Side-chain replacements in a minibinder against an EthD domain-containing protein

The target is an EthD domain-containing protein from an Actinomycetes bacterium.

Target sequence: MVKLVFVAYRKKGMTHEEYVERLKVHAELVMTVKDVTRMRKYVQVHPLPGDANVQFLAARGMTLDDMPDGMAEVWWDSVEDMYAGFSGEEGAKAAQLLVEDEARFLDVDRCIAFLADDKVIFDFGHERA

Starting binder sequence: SEEKRVSKSLLLRLWLVVLESVAEGFNEEELEEKVKEEFKGNEQQEELVEIGKRWFKRYKKYQ

All structures, and the effect of every sequence change, are inferred from computational predictions rather than measured.

The first design changes binder glutamate 20 to phenylalanine. In the starting binder, which serves as the reference, this first-helix glutamate only grazes target Ala92. What the replacement produces is much weaker predicted binding. No reliable bound arrangement emerges, so the contacts cannot explain the loss.

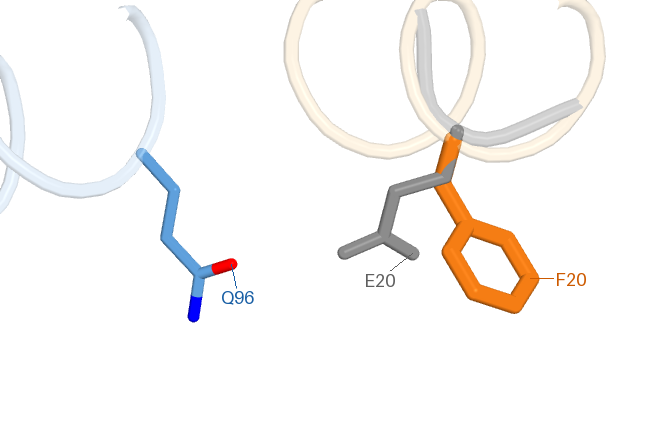
Glutamate 20 to phenylalanine near target Gln96, overlaid on the reference pose, with the old side chain gray, the new one orange and target residues blue. Only one of the repeated predictions is pictured each time, with dashes for its possible hydrogen bonds; the discussion ignores those that don't recur across predictions.

The next design changes serine 9 to leucine, early in the first helix. The serine hydrogen bonds to target Asp109 through both its side chain and its backbone. This replacement is predicted to disfavor binding. Leucine rests against target Val108 and Asp109 without either bond, while binder Lys8 loses its backbone bond to Asp109 and its contact with target Cys111. Added nonpolar contact appears to be a poor substitute for polar anchoring here.

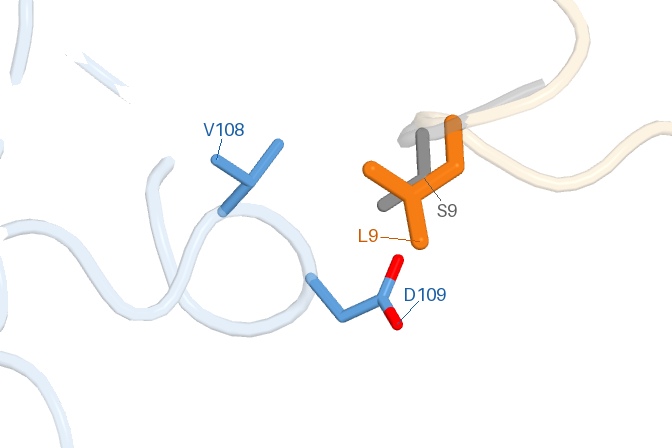
Serine 9 to leucine, with target Val108 and Asp109.

Another design combines serine 9 to glycine, leucine 16 to arginine and alanine 23 to glutamate. Along the first helix, Ser9 bonds to target Asp109, Leu16 lies against target Ala95, Gln96 and Val99, and Ala23 meets target Glu89. The variant performs far worse than the reference in the prediction and cannot be placed with confidence. A lost hydroxyl, a charge on a largely nonpolar patch and an acid facing another acid are all plausible causes.

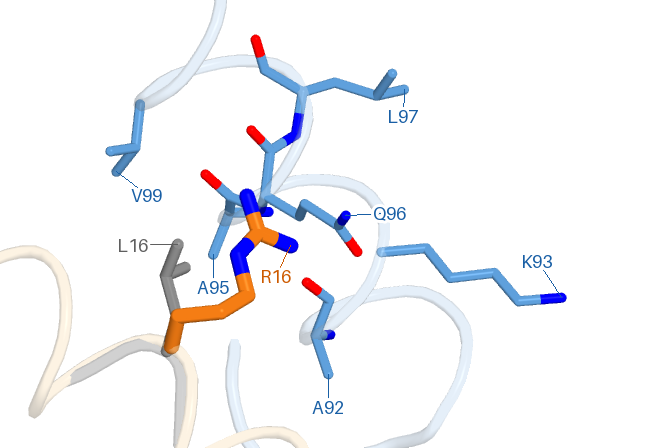
Leucine 16 to arginine, overlaid on the reference pose, near target Ala92, Ala95, Gln96 and Val99.

Serine 7 to histidine, lysine 8 to histidine and tyrosine 59 to isoleucine come next. Ser7, in a loop, brushes target Asp109, whereas Lys8 hydrogen bonds to that residue and touches target Cys111. Tyr59, in the third helix, lies against target Tyr83, and its backbone bonds to target Ser87. Together the replacements yield much weaker predicted binding, with no dependable pose. Two separate attachment points may be disturbed at once, although their contributions cannot be separated.

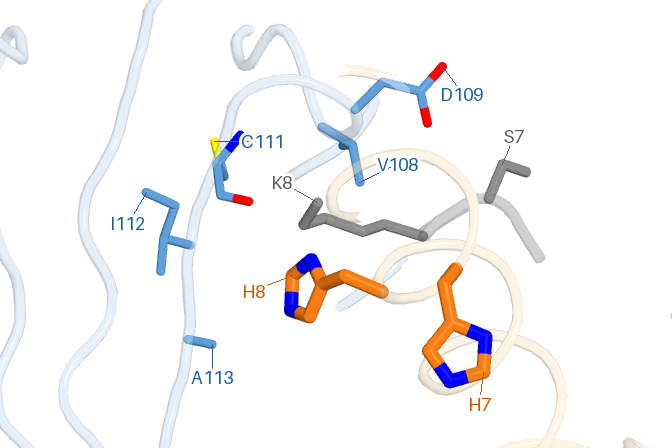
Lysine 8 to histidine and serine 7 to histidine, near target Val108, Asp109 and Cys111.

The following design changes leucine 16 to threonine, leucine 19 to isoleucine and alanine 23 to lysine. The leucines cover a target surface that includes Phe86, Ala92, Ala95 and Val99, and the alanine adjoins target Glu89. This combination is expected to disfavor binding strongly, and the complex is left uncertain. Threonine and isoleucine branch close to the backbone and may fit less well than leucine. Any attraction between the lysine and Glu89 is insufficient to rescue the set.

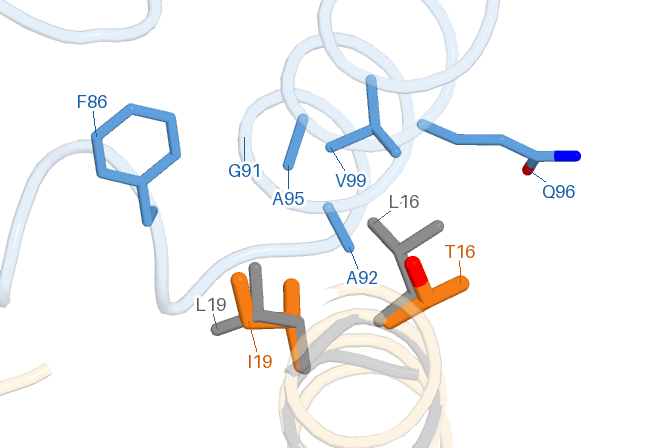
Leucine 16 to threonine and leucine 19 to isoleucine, overlaid on the reference pose, near target Phe86, Ala92, Ala95 and Val99.

Glutamate 20 to leucine revisits the binder position that skims target Ala92. This design is predicted to perform worse than the reference. Leucine does settle against Ala92, so the contacts offer no clear reason for the decline, and a closer nonpolar contact here is evidently not sufficient in itself.

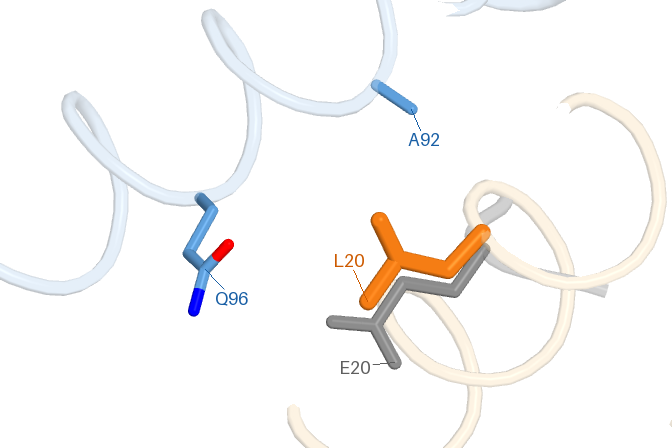
Glutamate 20 to leucine, with target Ala92 and Gln96.

Tyrosine 59 to methionine removes the ring that lies on target Tyr83, at the position whose backbone bonds to target Ser87. The result is far weaker predicted binding. Methionine makes no lasting contact with the target. Binder Leu19 now reaches Ser87, but the distant Lys8 and Ser9 lose their backbone bonds to target Asp109, and Lys8 leaves target Cys111. The tyrosine ring therefore seems to help seat the whole binder, in a way that a flexible side chain does not.

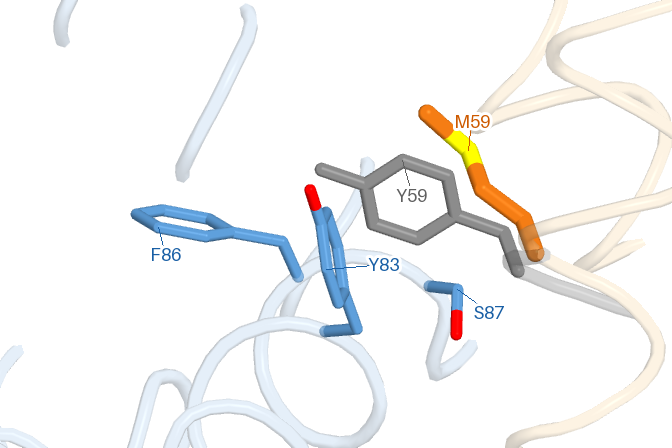
Tyrosine 59 to methionine, with target Tyr83, Phe86 and Ser87.

A further design changes tryptophan 15 to tyrosine, tyrosine 59 to leucine and tyrosine 62 to arginine. Trp15 spans target Phe86, Ala95 and Val99. Both tyrosines touch target Tyr83, and Tyr62 also covers target Glu80 and Ala84. These replacements strongly disfavor binding in the model, which finds no convincing pose. Shrinking or removing the rings probably costs much of the nonpolar fit, though no single replacement can be blamed.

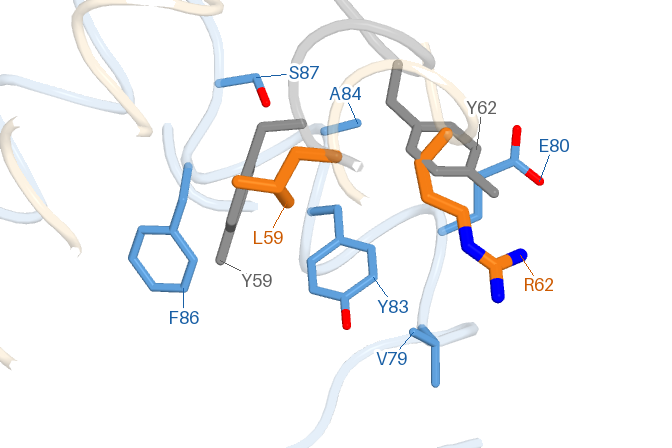
Tyrosine 62 to arginine and tyrosine 59 to leucine, near target Glu80, Tyr83, Ala84 and Ser87.

Leucine 12 to tyrosine, alanine 23 to threonine and tyrosine 59 to glutamine are then applied together. The original residues contact target Val99, Glu89 and Tyr83, respectively. The variant is computed to perform far worse than the reference, and its placement is unresolved. Loss of Tyr59 could account for this, as the methionine design suggests, but crowding at positions 12 and 23 may also contribute.

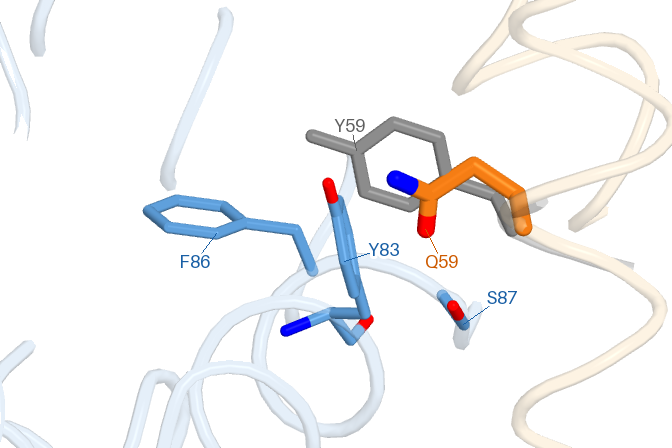
Tyrosine 59 to glutamine, overlaid on the reference pose, with target Tyr83, Phe86 and Ser87.

The next design joins glutamate 20 to phenylalanine with two loop replacements, phenylalanine 26 to alanine and glutamine 63 to alanine. Glu20 and Gln63 lightly touch target Ala92 and Ser87, respectively, and Phe26 has no persistent target contact. What this set produces is tighter predicted binding, and it becomes the reference, with all three replacements carried forward.

Phe20 now lies across target Ala92, Lys93 and Gln96, plausibly using the nonpolar stems of the longer side chains. Ala26 remains out of contact, and Ala63 still only brushes Ser87. Because the same phenylalanine fares poorly alone, the gain belongs to the combination. One or both alanines may help the binder accommodate the ring, but the contacts do not show how.

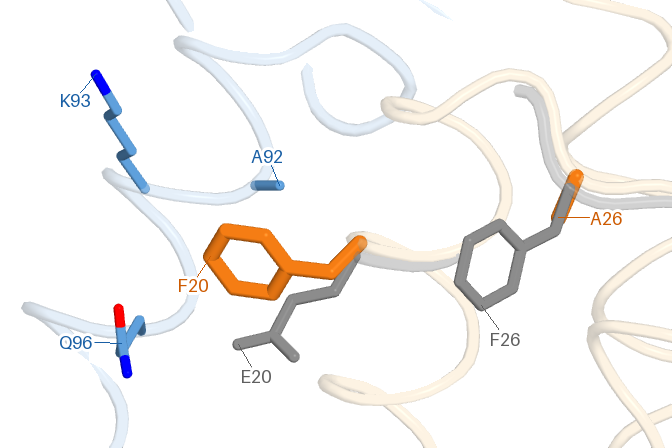
Glutamate 20 to phenylalanine and phenylalanine 26 to alanine, with target Ala92, Lys93 and Gln96.

On this background, tyrosine 62 to valine alters the third-helix residue covering target Glu80, Tyr83 and Ala84. The replacement is predicted to disfavor binding. Valine retains Tyr83 and Ala84 but does not reach Glu80, and the backbone bond from binder Tyr59 to target Ser87 disappears. The larger ring probably both covers more surface and steadies this end of the helix.

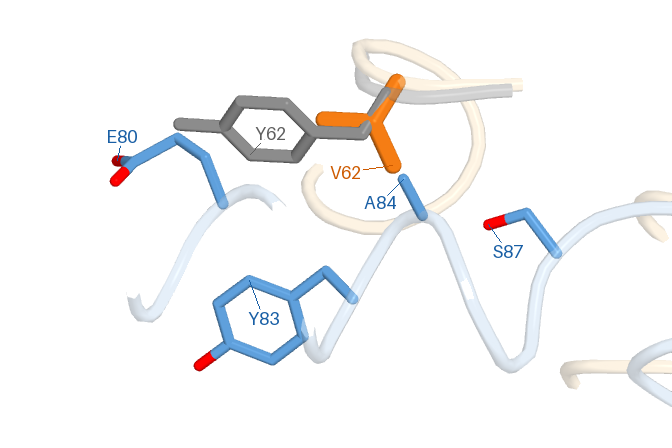
Tyrosine 62 to valine, with target Glu80, Tyr83, Ala84 and Ser87.

Arginine 58 to isoleucine changes another third-helix residue that leans on target Tyr83. This design performs better than the reference in the prediction and takes its place. Isoleucine keeps the Tyr83 contact, and the gain comes despite the loss of a hydrogen bond from binder Lys8 to the backbone of target Cys111. A compact hydrocarbon likely suits the aromatic ring better than a long, charged side chain that is costly to immobilize and shield from water.

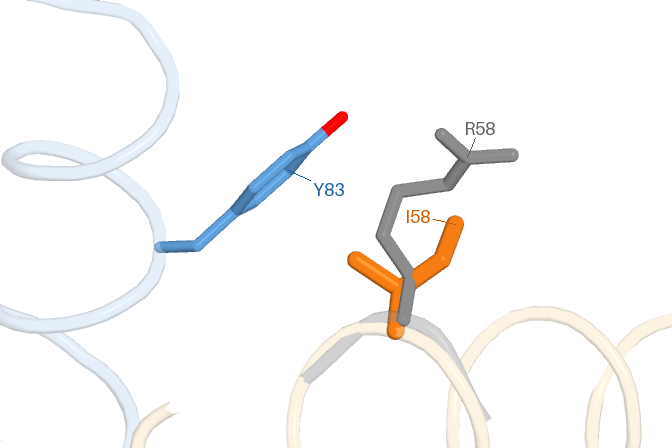
Arginine 58 to isoleucine, with target Tyr83.

Lysine 60 to arginine concerns a third-helix position with no regular target contact. Predicted binding is essentially unaltered, and the reference stands. Arginine also stays clear of the target, as is consistent with a charge-preserving exchange outside the interface.

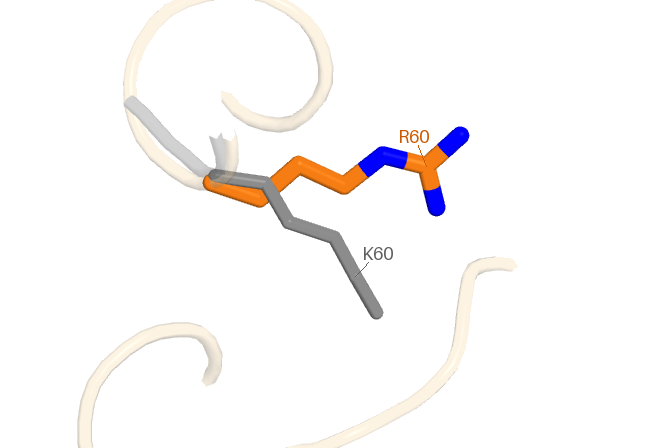
Lysine 60 to arginine, with no target residue close enough to be drawn.

Serine 7 to lysine lengthens the loop residue at the fringe of target Asp109. Its computed influence on binding is about neutral, and it is not retained. The lysine lies against Asp109, and binder Ala23 gains a contact with target Gly88. An exposed charge pair on a mobile loop may be worth little, since water competes for both partners.

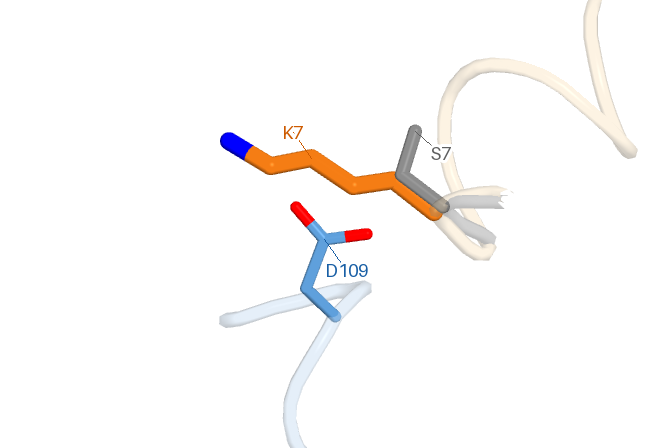
Serine 7 to lysine, with target Asp109.

Serine 7 to lysine is then combined with glutamate 3 to tyrosine and glutamate 24 to alanine. Ser7 grazes target Asp109, while neither glutamate, in the opening loop and first helix respectively, engages the target. The variant is expected to perform worse than the reference.

None of the new side chains holds a target contact. Binder Lys8 gains a bond to the backbone of target Cys111 and binder Ala23 meets target Gly88, but Lys8 and Ser9 lose their backbone bonds to Asp109. Since the lysine alone is neutral, the added replacements may be unsettling this anchor indirectly.

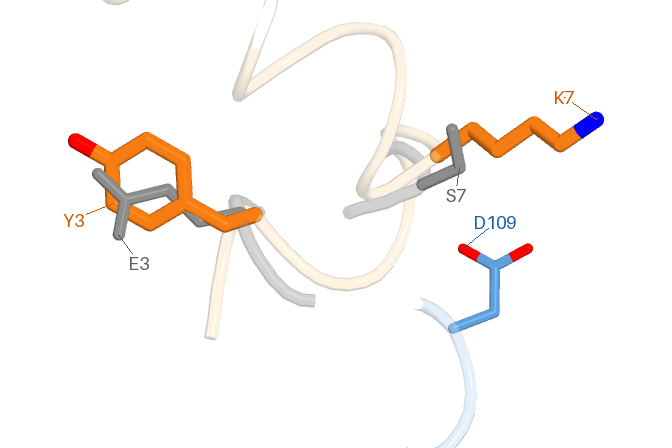
Serine 7 to lysine and glutamate 3 to tyrosine, with target Asp109.

Another design changes leucine 19 to isoleucine, phenylalanine 20 to leucine and tyrosine 59 to methionine. Leu19 contacts target Phe86 and Ala92, Phe20 covers target Ala92, Lys93 and Gln96, and Tyr59 engages target Tyr83 and Ser87. The outcome is much weaker predicted binding, without a trustworthy pose. Methionine 59 is already damaging alone, so this result says little about the other two replacements.

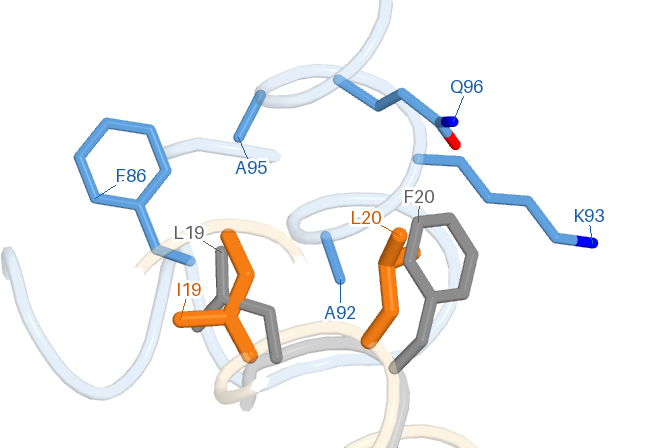
Phenylalanine 20 to leucine and leucine 19 to isoleucine, near target Phe86, Ala92, Lys93 and Gln96.

Leucine 12 to threonine, leucine 16 to histidine and leucine 19 to valine alter one face of the first helix, which runs over target Val99, Gln96, Ala95, Ala92 and Phe86. The set is predicted to disfavor binding strongly, and no well-defined complex forms. Shorter or more polar side chains probably leave this nonpolar strip poorly covered.

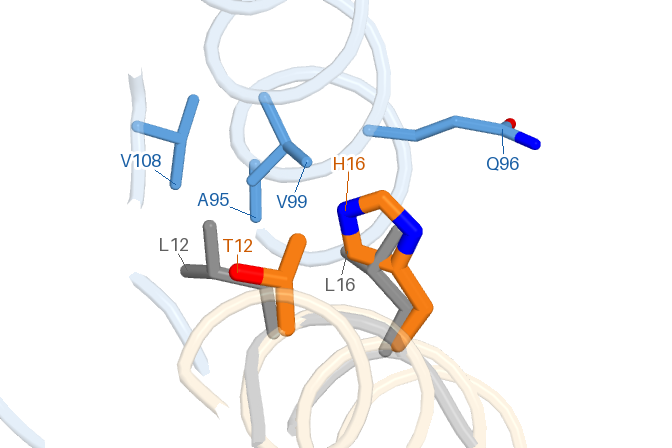
Leucine 12 to threonine and leucine 16 to histidine, overlaid on the reference pose, with target Ala95, Gln96, Val99 and Val108.

The best design overall carries glutamate 20 to phenylalanine, phenylalanine 26 to alanine, arginine 58 to isoleucine and glutamine 63 to alanine. It is predicted to bind far better than the starting binder, with a confidently modelled interface.

Final binder sequence: SEEKRVSKSLLLRLWLVVLFSVAEGANEEELEEKVKEEFKGNEQQEELVEIGKRWFKIYKKYA

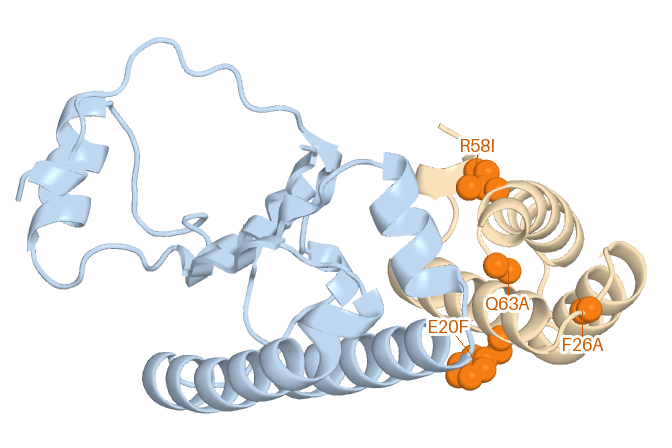
The whole final complex, with the target pale blue, the binder pale orange and side chains that differ from the start as orange spheres.

Against this target, the predictions favor a binder that holds three regions. At target Asp109, they favor the hydrogen bonds made by binder Lys8 and Ser9, with a small polar side chain at position 9. Over target Phe86, Ala92, Ala95 and Val99, they favor the nonpolar face of Leu12, Trp15, Leu16 and Leu19, with a small Ala23 beside target Glu89, although these positions are varied only in groups. Phe20 extends this face to target Lys93 and Gln96, but helps only in the design that also introduces Ala26 and Ala63. Around target Tyr83, they favor aromatic Tyr59 and Tyr62 beside a compact, nonpolar Ile58.

The changes to avoid, on these predictions, are removing either of those tyrosine rings, trading the Ser9 hydroxyl for bulk, and shortening or adding polarity to the leucine face. New positive side chains at peripheral positions 7 and 60 bring no expected benefit.